# Designing a minibinder against an Imm70 family immunity protein

The target is an Imm70 family immunity protein from Actinomycetes, possibly a single domain of it.

Target sequence: MLESTDGQRLLDLGGHELTHSILSIVTVHLQSLLPQVPLAVQFLRFGTCAASDAQETARQLNLVRDALAQVSPEDAIWDLNDRTVLPPWTGNLSPIVTSCANLYTTSDGRDLLWELVVLLTYASVVETSVRVID

Starting binder: SREEIFLKMFKLLLEDFMASLLGRDLSEEEFEEEADEFAERFERYVERFGPSSRFRRRLRRRRRRYYPSLKSRFLAFRRRRRR

Co-folded model of the target and the binder:
Amino acid sequence: MLESTDGQRLLDLGGHELTHSILSIVTVHLQSLLPQVPLAVQFLRFGTCAASDAQETARQLNLVRDALAQVSPEDAIWDLNDRTVLPPWTGNLSPIVTSCANLYTTSDGRDLLWELVVLLTYASVVETSVRVID
Amino acid sequence: SREEIFLKMFKLLLEDFMASLLGRDLSEEEFEEEADEFAERFERYVERFGPSSRFRRRLRRRRRRYYPSLKSRFLAFRRRRRR
């Protein structure tokens, strides 16, 4: 679960698997993007973001989202570290999903990448950080 | 104030939205659909954390005032890039 450190915004991801999968896709299919999005990578890996980095991290996440729109959902990678582990939606992909940009949802069914950008945008405006909580 | 926070968020999210559209080849109708979807997503966020139907109506009115200007700038930018 991610939280703005003022305690006013929470986002339940259900764990790190989804953000790790996003990084796996970027690393394999969108490698040329990596030099442009170091803060987004750091945030997706660790779930933390200092207040001063929040706006730029949100901007970089939007670049990741735009690039993921070019990747077919059938090309999603669940775990770069073990490519034999398939995504849990394998064989059951919703017809609403049109790309890797809208493939991921929060635990309560909202658009994951949108909610991450909104969380970071909130953190930027109120000058608070983002952290992982259990 | 809480309303100032949401207006600042709207401005920042709108700037990111506009930047994402510049790399896409959208028709006028597709642009309008994307703009409406963005506005609806932000209004749903405001409903979850925000104050009143009065503020939500103010936000919708602000979108209507800015929409012709945003569309015009988007189309003008696309014409310059295509030359």
């Amino acid at each position: 679960m991610l939280e703005s450190t003022d305690g006013q915004r929470l986002l339940d991801l259900g764990g790190h698997e989804l953000t790790h999968s996003i990084l796996s896709i970027v690393t394999v299919h969108l490698q040329s993007l990596l030099p442009q999005v170091p803060l987004a990578v750091q945030f997706l890996r660790f779930g933390t973001c200092a207040a001063s980095d929040a706006q730029e991290t949100a901007r970089q996440l939007n670049l990741v989202r735009d690039a993921l729109a070019q990747v077919s959902p059938e090309d999603a990678i669940w775990d770069l570290n073990d490519r034999t582990v398939l995504p849990p939606w394998t064989g059951n992909l919703s017809p609403i999903v049109t790309s890797c940009a809208n493939l991921y949802t929060t635990s309560d069914g909202r658009d994951l990448l949108w909610e991450l950008v909104v969380l970071l945008t909130y953190a930027s405006v109120v000058e608070t950080s983002v952290r992982v909580i259990d | 104030s809480r309303e100032e926070i949401f207006l600042k968020m709207f401005k920042l999210l709108l700037e990111d939205f506009m930047a994402s559209l510049l790399g896409r080849d959208l028709s006028e109708e597709e642009f309008e659909e994307e703009a409406d979807e963005f506005a609806e997503r932000f209004e749903r966020y405001v409903e979850r954390f925000g104050p009143s139907s009065r503020f939500r109506r103010r936000l919708r009115r602000r979108r209507r005032r800015y929409y012709p200007s945003l569309k015009s700038r988007f189309l003008a930018f696309r014409r310059r890039r295509r030359r």

Every structure and binding outcome here is a computed prediction, with no experimental measurement behind it.

## Phenylalanine 49 to aspartate

In terms of predicted binding, is changing the binder's phenylalanine 49 to aspartate an improvement or a regression from the starting design?

Result: A regression. Phe49, in the binder's second helix, rests against the target's Arg9, whereas Asp49 only grazes Arg9 and Arg110. A negative charge looks like a natural partner for these arginines, but no steady salt bridge forms, perhaps because aspartate is too short. The starting design remains the current lead.

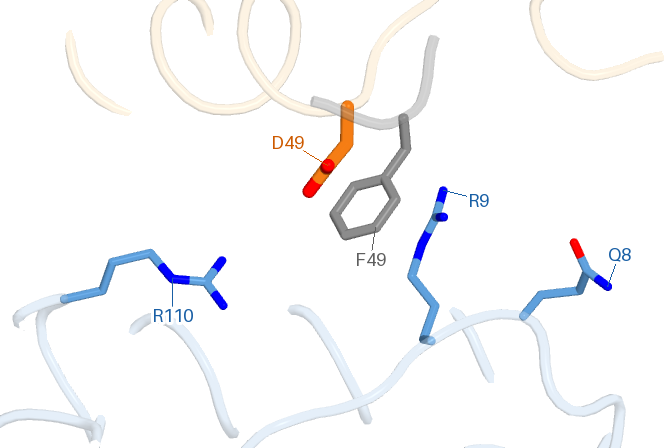
Phenylalanine 49 to aspartate, with the old side chain in gray, the new one in orange, and the target's Gln8, Arg9 and Arg110 in blue. Each close-up shows one of several predicted models, with close polar atoms joined by dashes; the text follows the consensus of the predictions, so the two can differ.

## Arginine 48 to asparagine

Is the arginine 48 to asparagine mutant predicted to be affinity-enhancing, affinity-reducing or neutral?

Result: Affinity-reducing, by prediction. Arg48, also in the second helix, forms a salt bridge with the target's Glu115 and lies against its Arg110, despite their like charges. The short, uncharged Asn48 keeps no lasting contact with the target. Relieving the repulsion apparently does not make up for the lost salt bridge and packing, and Arg48 stays.

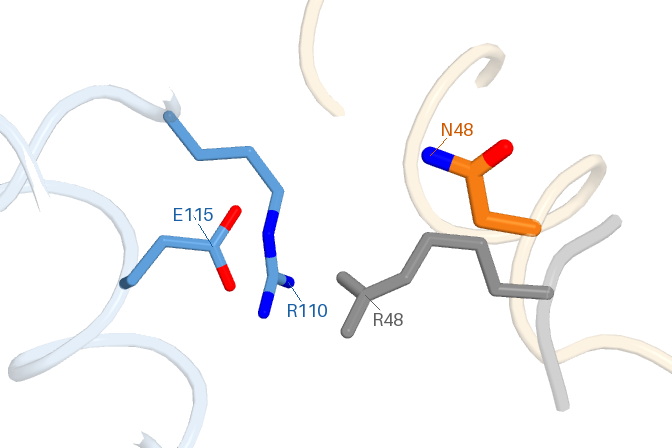
Arginine 48 to asparagine, shown with the target's Arg110 and Glu115.

## Arginine 48 to tryptophan

Does arginine 48 to tryptophan improve modelled binding, or is it a liability?

Result: It is a predicted liability. Trp48 still leans on the target's Arg110, and the binder's Phe49 now touches that residue too, but the salt bridge to Glu115 is gone. Aromatic rings often stack well on arginine, yet they cannot supply a positive charge, which suggests that the pairing with Glu115 is what matters here. The current lead is unchanged.

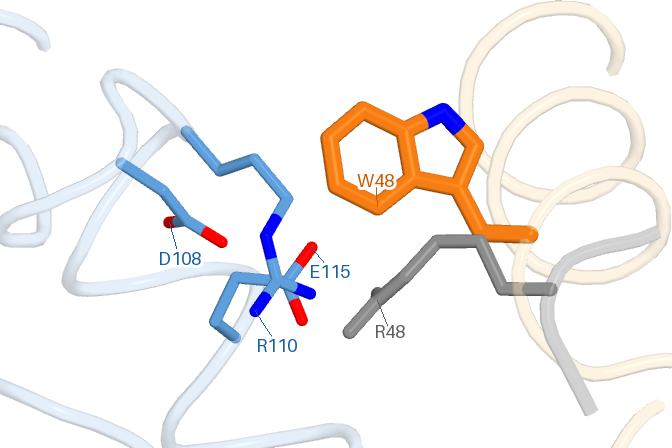
Arginine 48 to tryptophan, shown with the target's Asp108, Arg110 and Glu115.

## Leucine 13 to tyrosine

Before leucine 13 to tyrosine goes on an order sheet, is it expected to hurt binding?

Result: Yes, predicted binding suffers badly. Leu13, in the binder's first helix, nestles against Val118 and Thr121 on a target helix. With Tyr13, the binder cannot be placed on the target with confidence, so its new contacts are unknown. A plausible reading is that a large ring tipped with a hydroxyl does not fit this snug, largely nonpolar spot. The substitution is dropped.

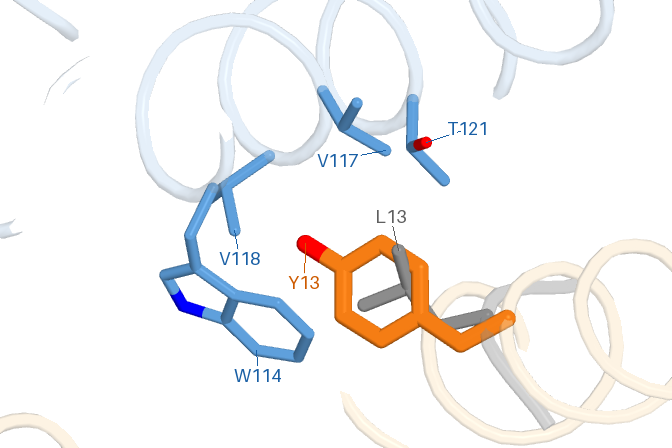
Leucine 13 to tyrosine, shown with the target's Trp114, Val117, Val118 and Thr121.

## Leucine 13 to aspartate

Is predicted binding lost with leucine 13 to aspartate?

Result: Yes, it declines steeply in the prediction. Leucine's fit against the target's Val118 and Thr121 gives way to a complex with no reliable arrangement. Aspartate is no larger than leucine, so bulk cannot be the only hazard here. Burying a charge against these residues would probably mean stripping away its water with little in return. Leu13 stays.

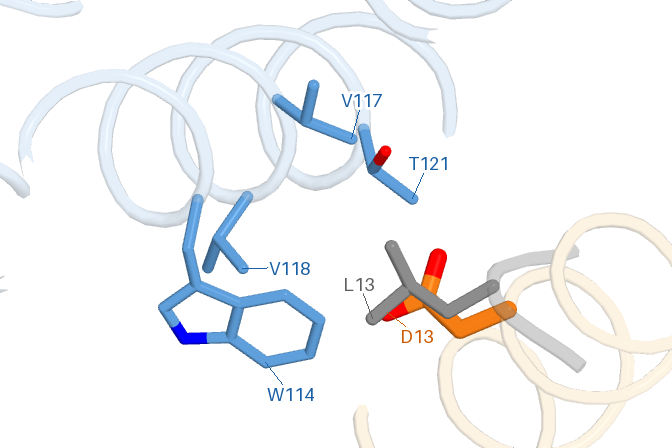
Leucine 13 to aspartate, with the mutant laid onto the earlier design's pose beside the target's Trp114, Val117, Val118 and Thr121.

## Leucine 13 to glutamine

Does leucine 13 to glutamine weaken or strengthen the binder's modelled grip on the target?

Result: It weakens the modelled grip greatly. Again no trustworthy bound structure replaces the one in which Leu13 meets the target's Val118 and Thr121. Glutamine is uncharged and fairly close to leucine in size, which points to its polarity as the problem. Together, the three replacements suggest a need for a compact hydrophobic side chain, and the current lead keeps its leucine.

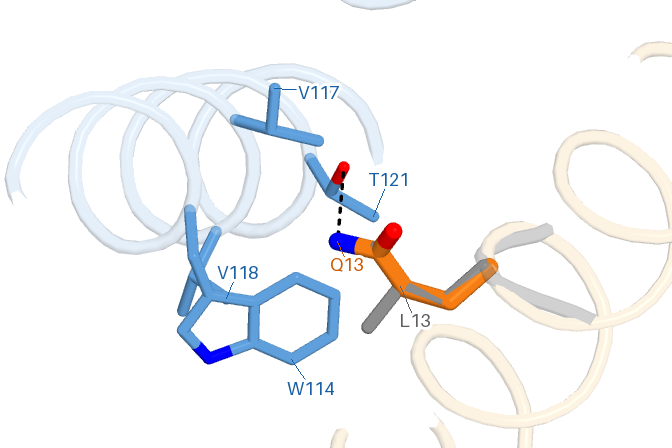
Leucine 13 to glutamine, shown with the target's Trp114, Val117, Val118 and Thr121.

## Phenylalanine 49 to glutamine

For predicted binding, is the phenylalanine 49 to glutamine mutant an improvement or a regression over the current lead?

Result: An improvement. Gln49 lies against the target's Arg9, as Phe49 does, so the contacts alone do not explain the gain. Glutamine reaches farther than aspartate, and its amide may suit a charged neighbor better than a phenyl ring does. This mutant becomes the current lead.

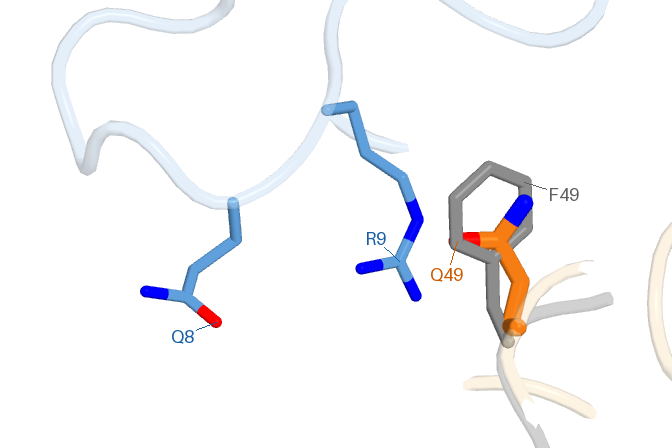
Phenylalanine 49 to glutamine, shown with the target's Gln8 and Arg9.

## Aspartate 16 to leucine

Should aspartate 16 to leucine be classed as enhancing, reducing or neutral for computed affinity?

Result: Affinity-enhancing, as computed. Asp16, in the first helix, hydrogen-bonds to the target's Asn62. Leu16 holds on to Asn62 through a backbone hydrogen bond and adds packing against Ala58 and Arg59. Nearby, the binder's Leu12 now meets the target's Gln55, and the binder's Ser20 hydrogen-bonds to Asn62.

Leucine probably suits the methyl group of Ala58 and the hydrocarbon stem of Arg59, helping this stretch of helix settle onto the target. The current lead now carries both Leu16 and Gln49.

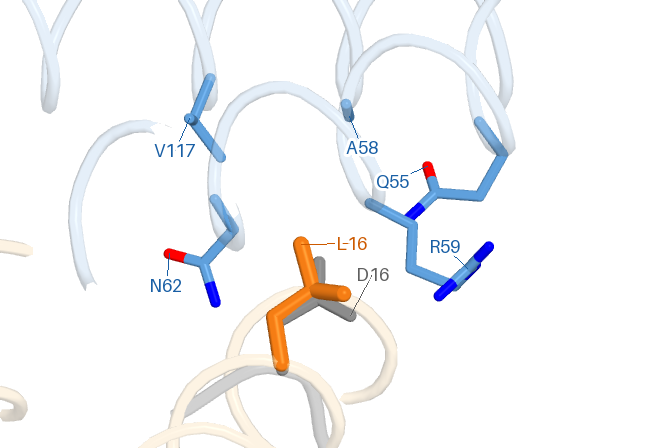
Aspartate 16 to leucine, shown with the target's Gln55, Ala58, Arg59, Asn62 and Val117.

## Leucine 16 to asparagine

Is leucine 16 to asparagine predicted to improve binding, or to be a liability?

Result: A liability, in the prediction. Where Leu16 sits firmly on the target's Ala58 and Arg59 and bonds to Asn62, Asn16 only brushes all three. The hydrogen bond from the binder's Ser20 to Asn62 also disappears. Since both aspartate and asparagine trail leucine, the advantage seems to come from hydrophobic packing more than from removing a charge. Leu16 is retained.

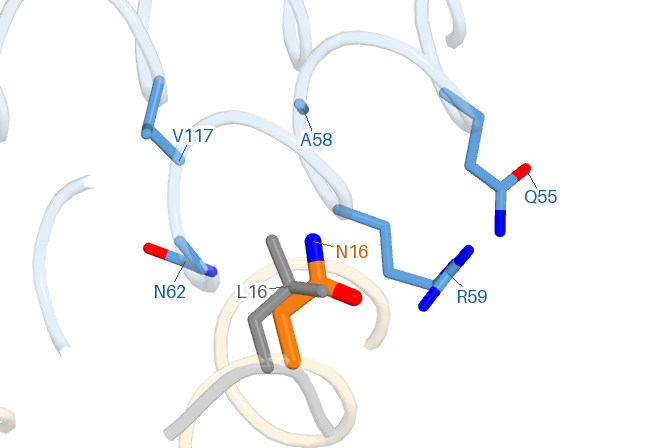
Leucine 16 to asparagine, shown with the target's Gln55, Ala58, Arg59, Asn62 and Val117.

## Leucine 14 to alanine

Would ordering the leucine 14 to alanine mutant mean accepting weaker predicted binding?

Result: No, it is actually predicted to help. Position 14 lies in the first helix, and neither leucine nor alanine there makes steady contact with the target. Elsewhere, however, the binder's Leu16 now also packs against the target's Asn62, and its Gln49 gains a hydrogen bond to the target's Arg9.

The effect appears indirect: a smaller, helix-friendly residue may let the binder's helices sit a little differently. Ala14 joins Leu16 and Gln49 in the current lead.

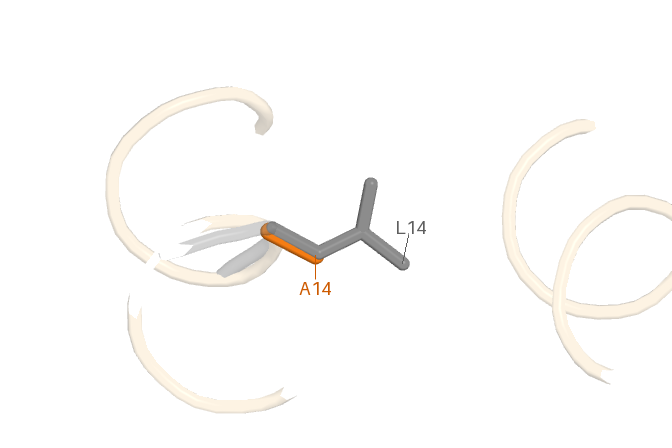
Leucine 14 to alanine, with no target residue close enough to be drawn.

## Glutamine 49 to glycine

Does the model lose binding with glutamine 49 to glycine?

Result: Yes, modelled binding falls sharply. Gln49 both lies against the target's Arg9 and hydrogen-bonds to it, while glycine, with no side chain, does neither. Glycine may also loosen the second helix, which carries other interface residues. Like aspartate, it suggests that this position needs enough length to reach Arg9. Gln49 stays.

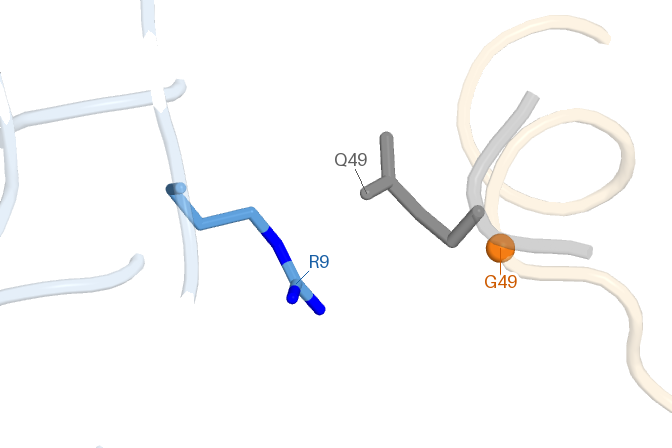
Glutamine 49 to glycine, shown with the target's Arg9.

## Glutamate 29 to alanine

Is the binder's grip expected to weaken or strengthen with glutamate 29 to alanine?

Result: Neither; the predicted grip is essentially unchanged. Glu29 sits in the second helix without a stable target contact, and Ala29 has none either. Its charge seems to matter little to the interface. With nothing gained, the current lead keeps Glu29.

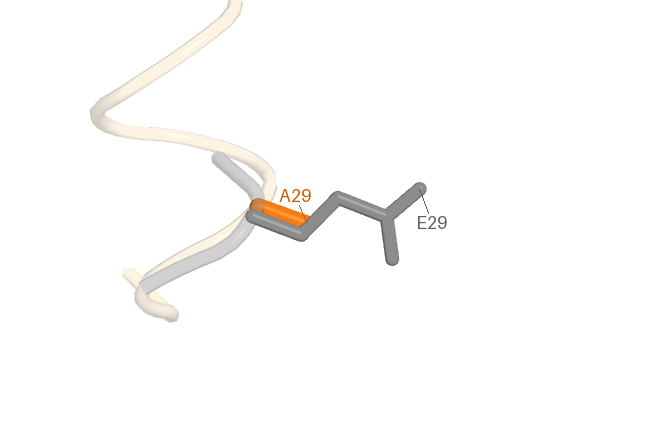
Glutamate 29 to alanine, with no target residue near enough to appear.

## Phenylalanine 38 to methionine

Compared with the current lead, is phenylalanine 38 to methionine a predicted improvement or regression in binding?

Result: A predicted regression. Phe38, in the second helix, presses against the target's Trp114. Met38 does too, and the binder's Phe42 joins in. Farther away, though, the binder's Leu16 stops packing on the target's Asn62, and the hydrogen bonds from Ser20 to Asn62 and from Gln49 to Arg9 are lost.

A rigid aromatic ring against Trp114 may set the binder's position more precisely than a flexible methionine can. Phe38 is kept.

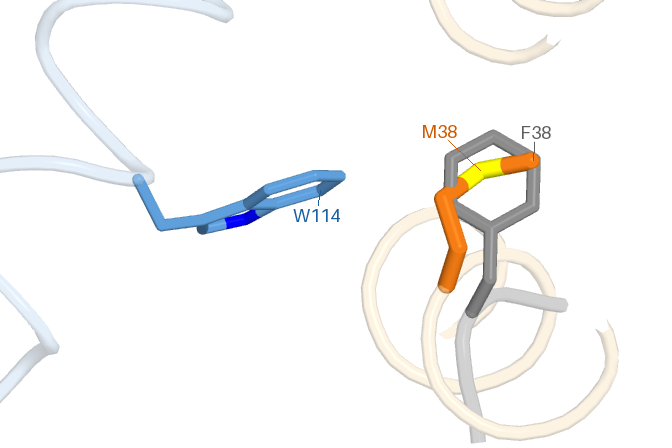
Phenylalanine 38 to methionine, shown with the target's Trp114.

## Arginine 81 to asparagine

Does arginine 81 to asparagine rate as affinity-enhancing, affinity-reducing or neutral in the prediction?

Result: Neutral for predicted affinity. Position 81 is near the end of the binder's third helix, and neither side chain engages the target. The shorter, uncharged residue appears to be tolerated there, but it brings no advantage and is not carried forward.

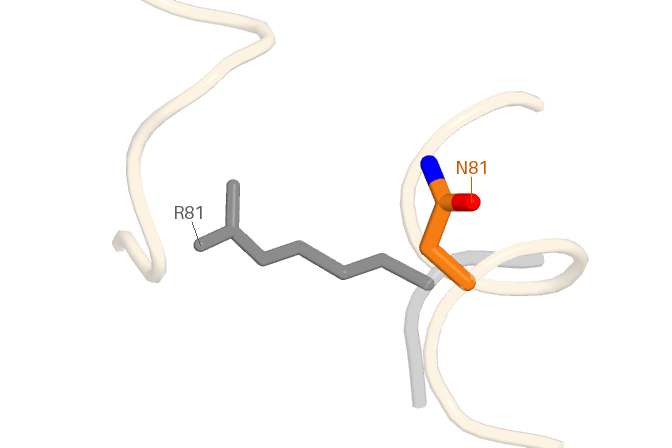
Arginine 81 to asparagine, with no target residue close enough to be drawn.

## Arginine 63 to lysine

Does arginine 63 to lysine help computed binding, or count against it?

Result: It counts against computed binding. This third-helix position has no steady target contact with either residue, and the positive charge is preserved. Even so, the binder's Gln49 loses its hydrogen bond to the target's Arg9. A subtle shift within the binder is possible, but the contacts do not reveal how it would arise. Arg63 stays.

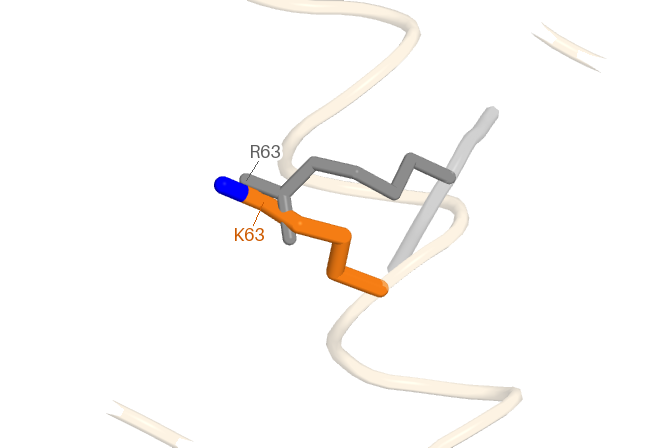
Arginine 63 to lysine, with no target residue near enough to appear.

## Arginine 48 to tyrosine

Before anyone orders arginine 48 to tyrosine, is it predicted to harm binding?

Result: Yes, predicted binding suffers. Tyr48 still lies against the target's Arg110 and forms hydrogen bonds to Asp108 and Arg110, but it gives up the salt bridge to Glu115. Asparagine, tryptophan and tyrosine all share that loss, so the charge pair is probably worth more than these new bonds. The current lead keeps Arg48.

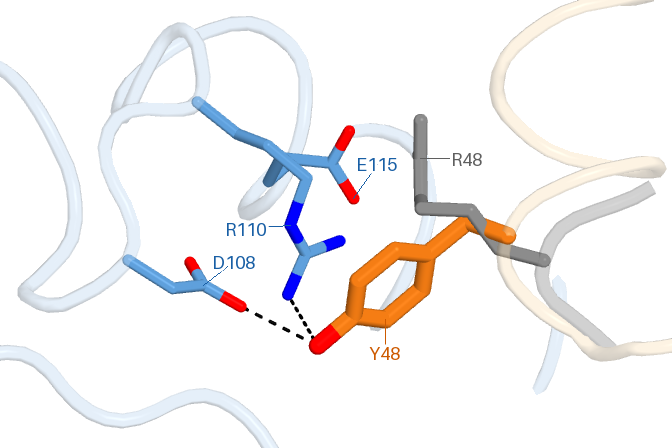
Arginine 48 to tyrosine, shown with the target's Asp108, Arg110 and Glu115.

## The final design

Which design comes out best overall?

It is the one combining leucine 14 to alanine, aspartate 16 to leucine and phenylalanine 49 to glutamine. It is predicted to bind far better than the starting design, and its interface is modelled with confidence.

Final binder: SREEIFLKMFKLLAELFMASLLGRDLSEEEFEEEADEFAERFERYVERQGPSSRFRRRLRRRRRRYYPSLKSRFLAFRRRRRR

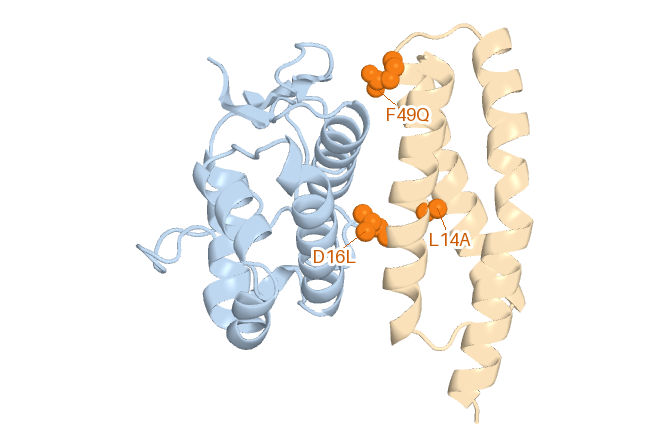
The whole final complex, with the target in pale blue, the binder in pale orange, and the side chains that differ from the start as orange spheres.

## What this target wants from a binder

Which positions carry the interface, and what do the predictions favor at each?

On the binder's first helix, they favor hydrophobic side chains of the right size: Leu13 against the target's Val118 and Thr121, and Leu16 against its Ala58, Arg59 and Asn62. The binder's Ile5, Lys8, Met9 and Leu12 extend this face across the target's Gln55, Thr121, Tyr122, Val125 and Val126, while Ser20 hydrogen-bonds to its Asn62 and Asp66. These supporting positions are untested by substitution.

On the second helix, the predictions favor an aromatic Phe38 against the target's Trp114, a positive Arg48 paired with its Glu115, and a long, neutral, polar Gln49 reaching its Arg9. Also untested, the binder's Arg41 lies on Trp114 and forms a salt bridge with Asp111, despite the target's Arg65 nearby, and Tyr45 bonds to Arg9 and rests on Val118.

What is best avoided?

The predictions most strongly disfavor polar, charged or oversized residues at binder position 13, and glycine at 49. They also disfavor short polar residues at 16, methionine at 38, uncharged residues at 48 and aspartate at 49. Positions away from the interface deserve care too: the substitutions at 29 and 81 make little predicted difference, but alanine is favored over leucine at 14, and arginine over lysine at 63.